Designing a minibinder against a phage Gp138 domain protein

The target is a phage protein Gp138 N-terminal domain-containing protein from Pseudomonadota, and the sequence used here may be just one domain of it. The binding site spans several strands, an adjoining helix and nearby loops, with a mix of hydrophobic and charged side chains.

Target sequence: MLNDIQTRIKSLFDHVDGAANVRDAIGQPIQRASVAFVVPVRERPAPNGRDVDIGQPLQEMIVTFGVVIGIKSVNDSTGNKAITTLESYRTNLRNSLYGWKPNAAYEPILLGDGDLVAFASGGLWWVDRFTTNTWYQGVNG

The binder is an 87-residue helical minibinder that starts as: HSPAEFRALIRRIQRHIRAYRRENRALRRELRRLSRLYDAALEDGDSTNEEIWRILLQILRQGVRISNAAHRLRMQIIRAIEDYLAA

All structures and mutation effects described here come from computation, and none was measured in an experiment. Each mutant is made from, and compared with, the parent sequence, meaning the best design up to that point.

The first mutant combines S47A, in a binder loop, with N49E in helix 2, and it is a better predicted binder. The starting design has no reliable placement on the target, but this one does. The backbone of A47 hydrogen bonds to target R42, while E49 lies against target R42 and T64, hydrogen bonds to T64 and forms a salt bridge with target R44. A longer, acidic side chain plausibly suits this arginine-rich patch, though the two mutations cannot be credited separately. The pair becomes part of the parent sequence.

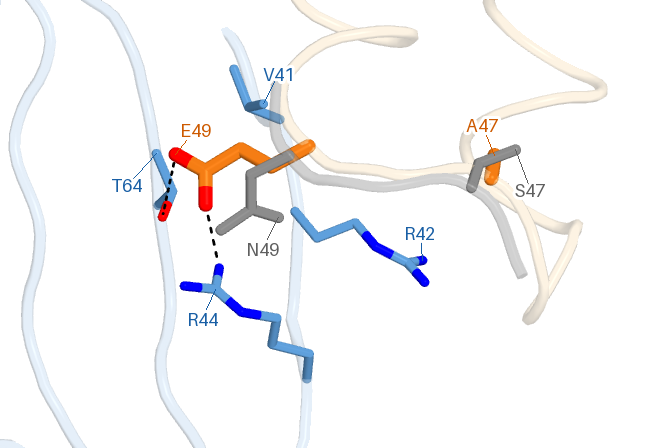
N49E and S47A beside target V41, R42, R44 and T64, with old side chains in gray, new ones in orange and target residues in blue. Only one of the repeated predictions is pictured each time, with dashes for its possible hydrogen bonds; only those that persist from model to model count as bonds in the text.

L56P, in helix 2, makes predicted affinity far lower. The leucine only grazes target V39 and V41, yet with proline the model cannot place the binder with confidence. Proline lacks the backbone hydrogen that a helix needs, so the likely cause is damage to helix 2 itself. The leucine stays.

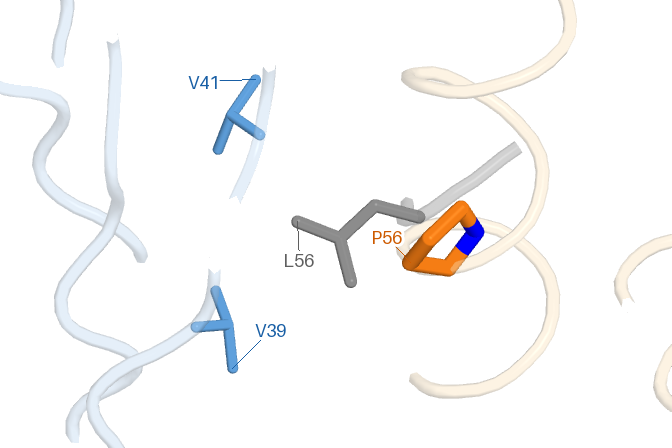
L56P with target V39 and V41.

With L56I at the same position, predicted affinity is about the same. Isoleucine brushes target V39, P40 and V41, while binder R61 loses contacts with target L116 and V117, and binder V64 parts from target I26. A hydrophobic side chain of similar size seems acceptable here, but the parent sequence keeps L56.

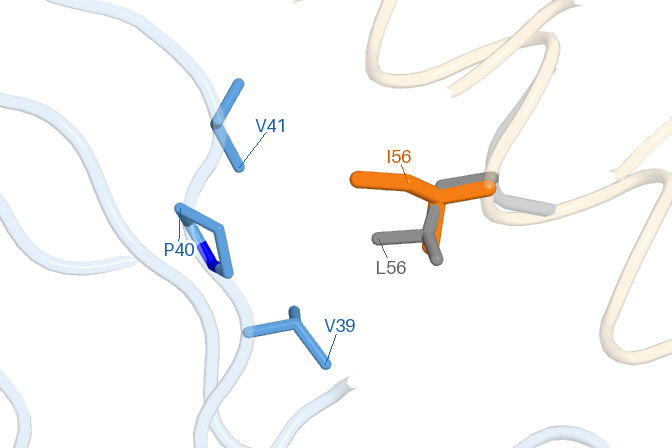
L56I with target V39, P40 and V41.

The loop mutation G45E gives a comparable predicted binder. Glycine and glutamate both hydrogen bond to target R42 through the backbone, which may be why the side chain matters little. A hydrogen bond from binder H71 to target S121 disappears without evident cost. The mutation is not kept.

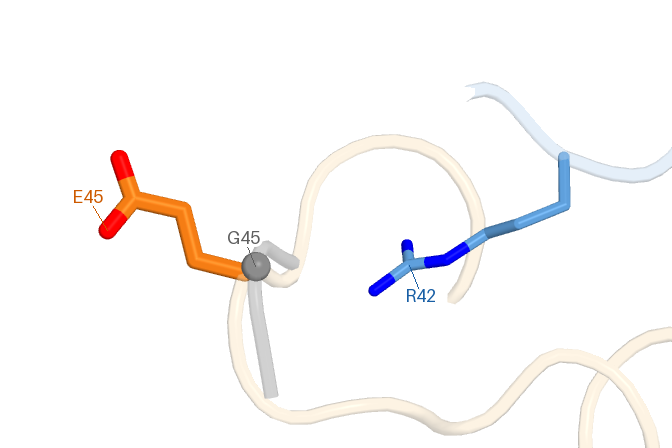
G45E next to target R42.

L31F, in helix 1, makes a better predicted binder. Where leucine scarcely reached target R23, phenylalanine rests against both R23 and I26 on the target helix. The broad ring probably covers more of the isoleucine and the arginine's hydrocarbon stem. Elsewhere, binder L57 gains contact with target D115, and binder H71 loses its hydrogen bond to target S121. F31 is carried forward.

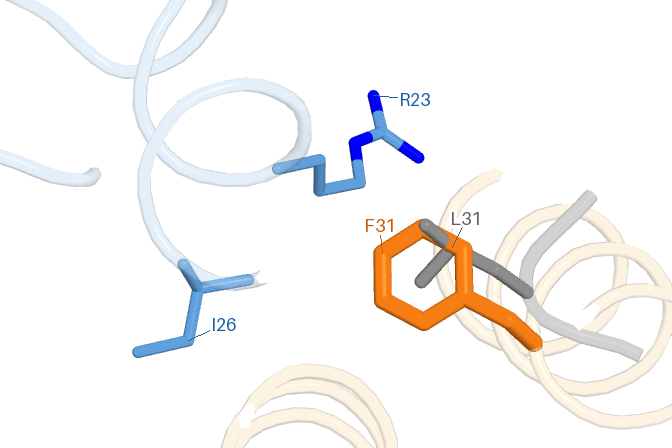
L31F with target R23 and I26.

W53D, in helix 2, lowers predicted affinity. Tryptophan spreads across target V41, G66, V127 and R129 and hydrogen bonds to target D115. Aspartate reaches only R129, forming a salt bridge, while binder E50 loses its own bridge to that arginine and binder L57 shifts from target D115 to V117. The new charge pair apparently cannot replace a large ring lying across the strands, so W53 remains.

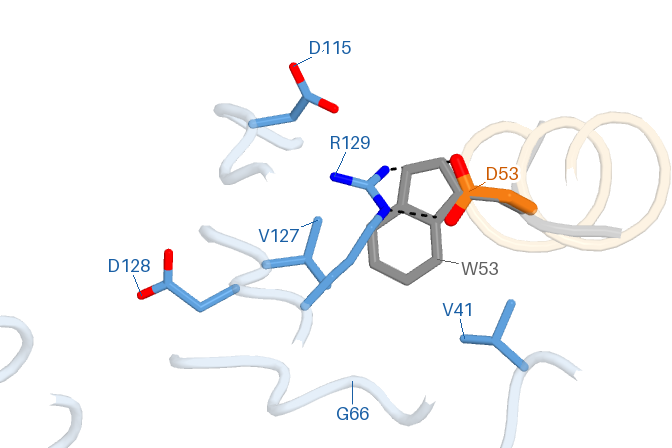
W53D among target V41, G66, D115, V127, D128 and R129.

G63Y, further along helix 2, gives a much poorer predicted binder. Glycine makes only glancing contact with target I26 and G27. Tyrosine presses against target A25, I26 and W125 and hydrogen bonds to the backbone of target Q28. Its neighbors rearrange, however: binder I59 and L60 lose target R23 and I26 respectively, while binder L56 and I66 pick up target V39 and I26. The bulky ring may wedge the helices out of their close fit, despite its own added contacts. Glycine is retained.

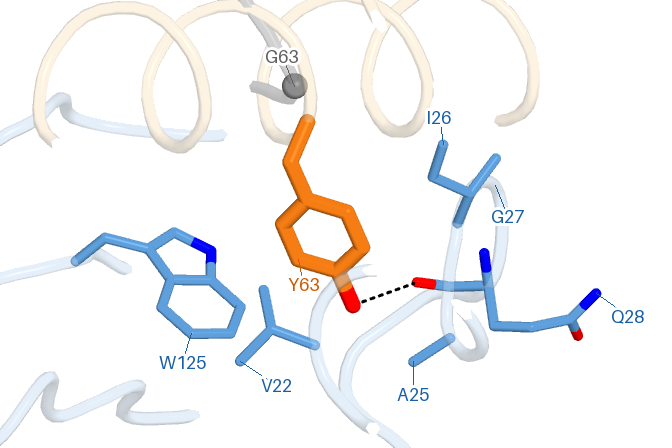
G63Y among target V22, A25, I26, G27, Q28 and W125.

When E49I and R61E are made together in helix 2, predicted affinity is far lower, and no dependable binding pose remains. Isoleucine cannot reproduce E49's salt bridge to target R44 or its hydrogen bond to target T64. Glutamate, in turn, cannot donate hydrogen bonds as R61 does to the backbone of target L116 and V117. Either loss could be responsible, and both mutations are dropped.

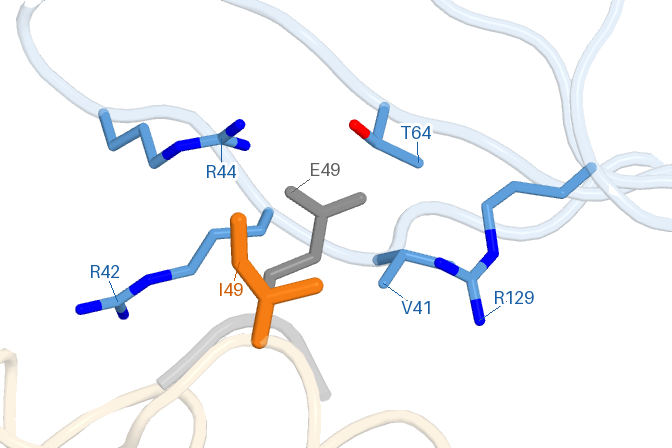
E49I laid onto the parent's pose, with target V41, R42, R44, T64 and R129.

I52T, also in helix 2, raises predicted affinity. Isoleucine touches target V41 and R42, whereas threonine touches only V41. Binder W53 also loses contact with target G66, and binder I59 with target R23, so the contacts do not explain the gain. A smaller, more polar residue may simply sit more comfortably beside the charged R42. T52 joins the parent sequence.

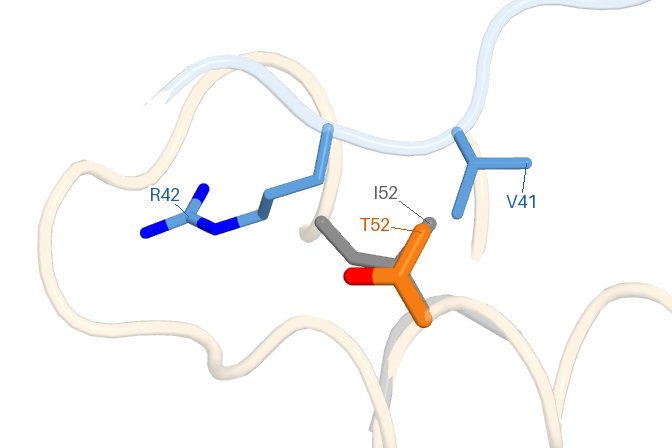
I52T with target V41 and R42.

Pairing S35G in helix 1 with I59V in helix 2 produces a better predicted binder. Both original residues only skim target R23. Now G35 hydrogen bonds to it through the backbone and V59 sits against it, while binder L56 settles onto target V39. Smaller side chains may let the arginine nestle closer to both binder helices, although the share of each mutation is unknown. Both are kept.

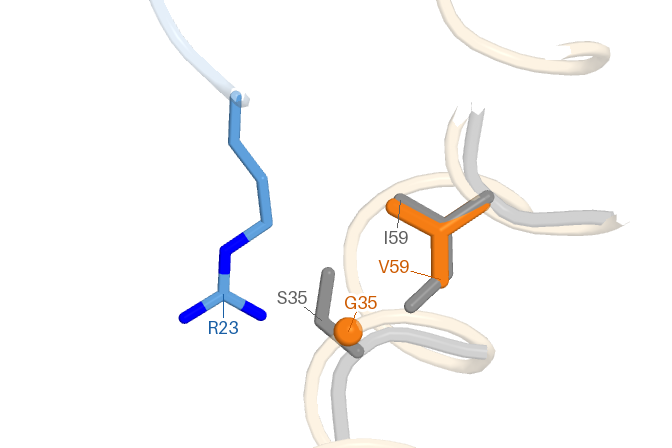
S35G and I59V around target R23.

The mutant carrying D39E in helix 1 and L56R in helix 2 is a far poorer predicted binder, and its position on the target becomes uncertain. In the parent sequence, D39 forms a salt bridge with target R23 and L56 leans on target V39. Arginine would bring a long, charged side chain to a hydrophobic spot, and glutamate's extra length could disturb the salt bridge. The two effects cannot be separated, and neither mutation is adopted.

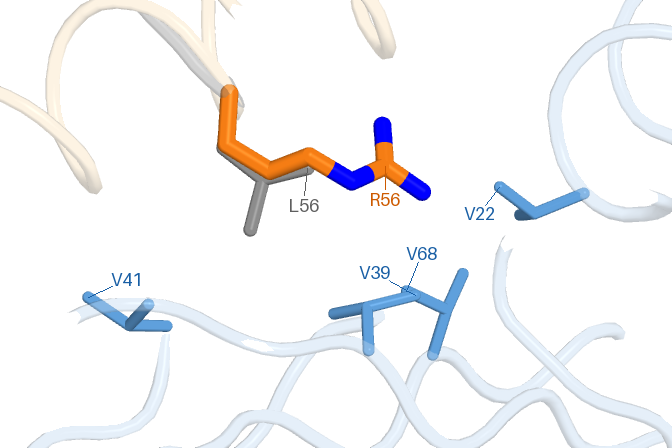
L56R laid onto the parent's pose, with target V22, V39, V41 and V68.

With A47D in the loop, predicted affinity is much lower. Alanine makes a backbone hydrogen bond to target R42, while the aspartate mutant finds no convincing pose. An acid near target R42 and R44 might look attractive, and the contacts offer no clear explanation. Perhaps aspartate changes the loop's shape or repels the binder's nearby acidic residues. A47 stays.

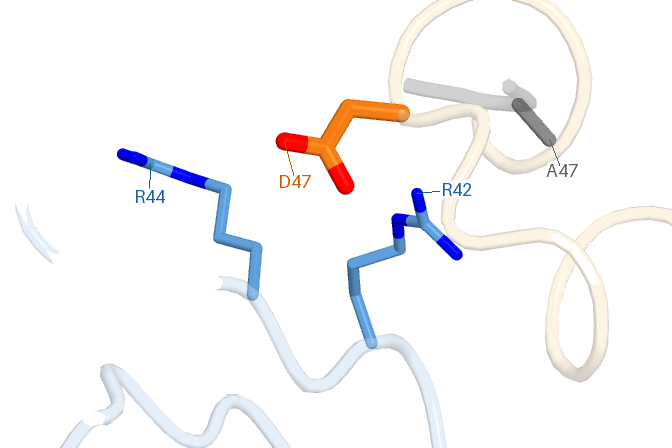
A47D laid onto the parent's pose, with target R42 and R44.

G45A in the loop, together with S67N in helix 2, leaves predicted affinity essentially unchanged. Alanine preserves the backbone hydrogen bond to target R42. Asparagine keeps serine's contact with target G27 and extends to target Q28 and P29, but the wider reach brings no evident benefit in this pairing. The parent sequence stands.

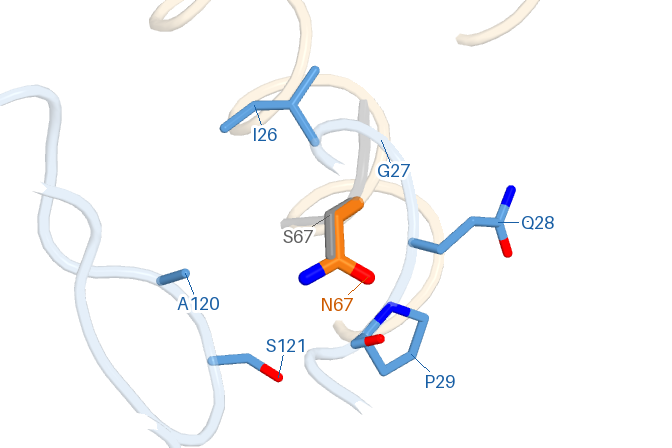
S67N among target I26, G27, Q28, P29, A120 and S121.

Combining G45E with the helix 2 mutation Q62A gives a similar predicted binder. The backbone bond to target R42 again survives, and binder position 62 has no lasting contact with the target as either glutamine or alanine. Binder N68 gains a hydrogen bond to target S121, while binder L56 slips off target V39. Neither mutation is carried forward.

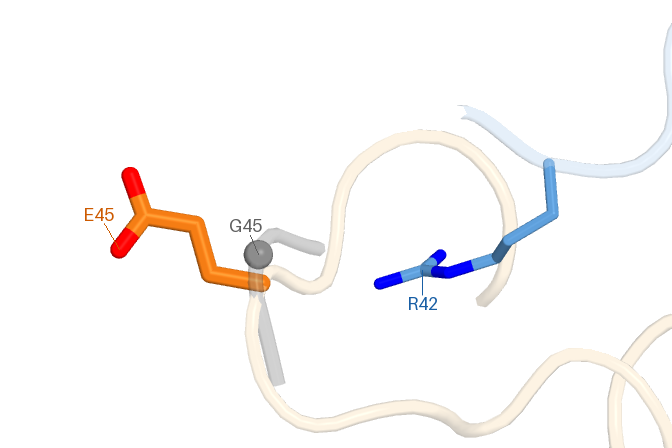
G45E beside target R42.

After T52S in helix 2, predicted affinity is about the same. Serine contacts target V41 just as threonine does, which fits the idea that a small polar residue suits this position and that threonine's extra methyl group adds little. The parent sequence keeps T52.

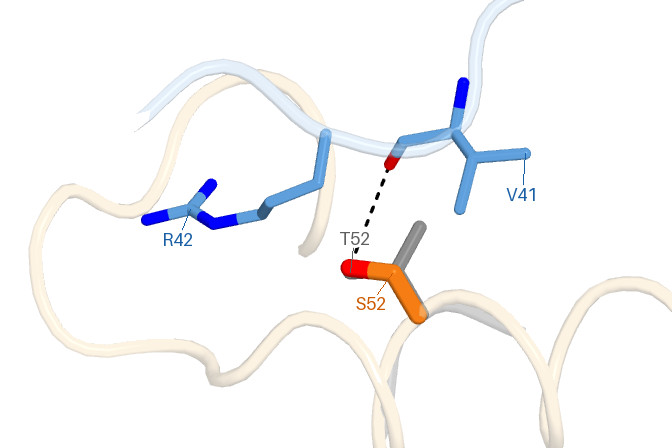
T52S with target V41 and R42.

R28Y and L42I, both in helix 1, yield neither a better nor a poorer predicted binder. Binder R28 has no consistent contact, and tyrosine only just reaches target Q28. Isoleucine covers target P40 and V41 as leucine did. The interface changes little, and the pair is set aside.

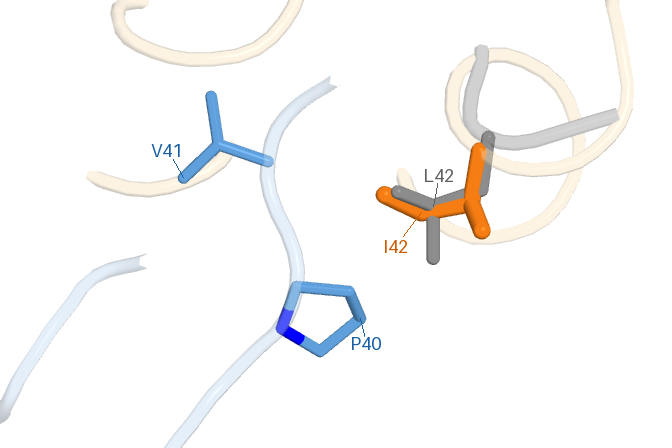
L42I with target P40 and V41.

The best design overall carries L31F, S35G, S47A, N49E, I52T and I59V. It is a far better predicted binder than the start, with a confidently modelled interface.

Final sequence: HSPAEFRALIRRIQRHIRAYRRENRALRREFRRLGRLYDAALEDGDATEEETWRILLQVLRQGVRISNAAHRLRMQIIRAIEDYLAA

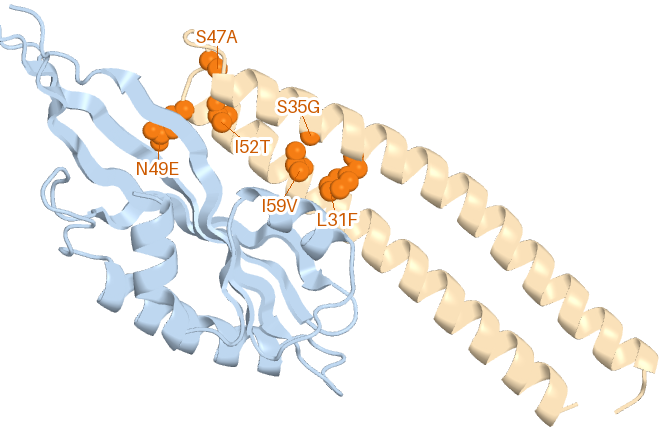
The final complex, with the target in pale blue, the binder in pale orange and side chains that differ from the start as orange spheres.

The predictions favor a binder that lays a hydrophobic helix face across the target's strands and neighboring helix. At binder position 53 that means a large aromatic residue, with tryptophan covering target V41, V127 and R129 and hydrogen bonding to target D115. Position 56 accepts leucine or isoleucine. Binder L60 and V64, never mutated here, extend this face over target I26, V68, V117 and W125. Around target R23, the favored arrangement is an aromatic ring at binder position 31 and small residues at 35 and 59, with binder D39 supplying a salt bridge.

Polar contacts flank this core. The backbone of binder D44, G45 and A47 holds target R42, with alanine favored at 47 and some freedom at 45. Binder E49 hydrogen bonds to target T64, and in the final model both E49 and E50 pair with target R129. Binder R61 bonds to the backbone of target L116 and V117, and binder position 52 does best with a small polar side chain.

The predictions argue against proline at binder position 56, a bulky ring at 63, and aspartate at 47 or 53. They also disfavor E49I with R61E and D39E with L56R, each tested only as a pair.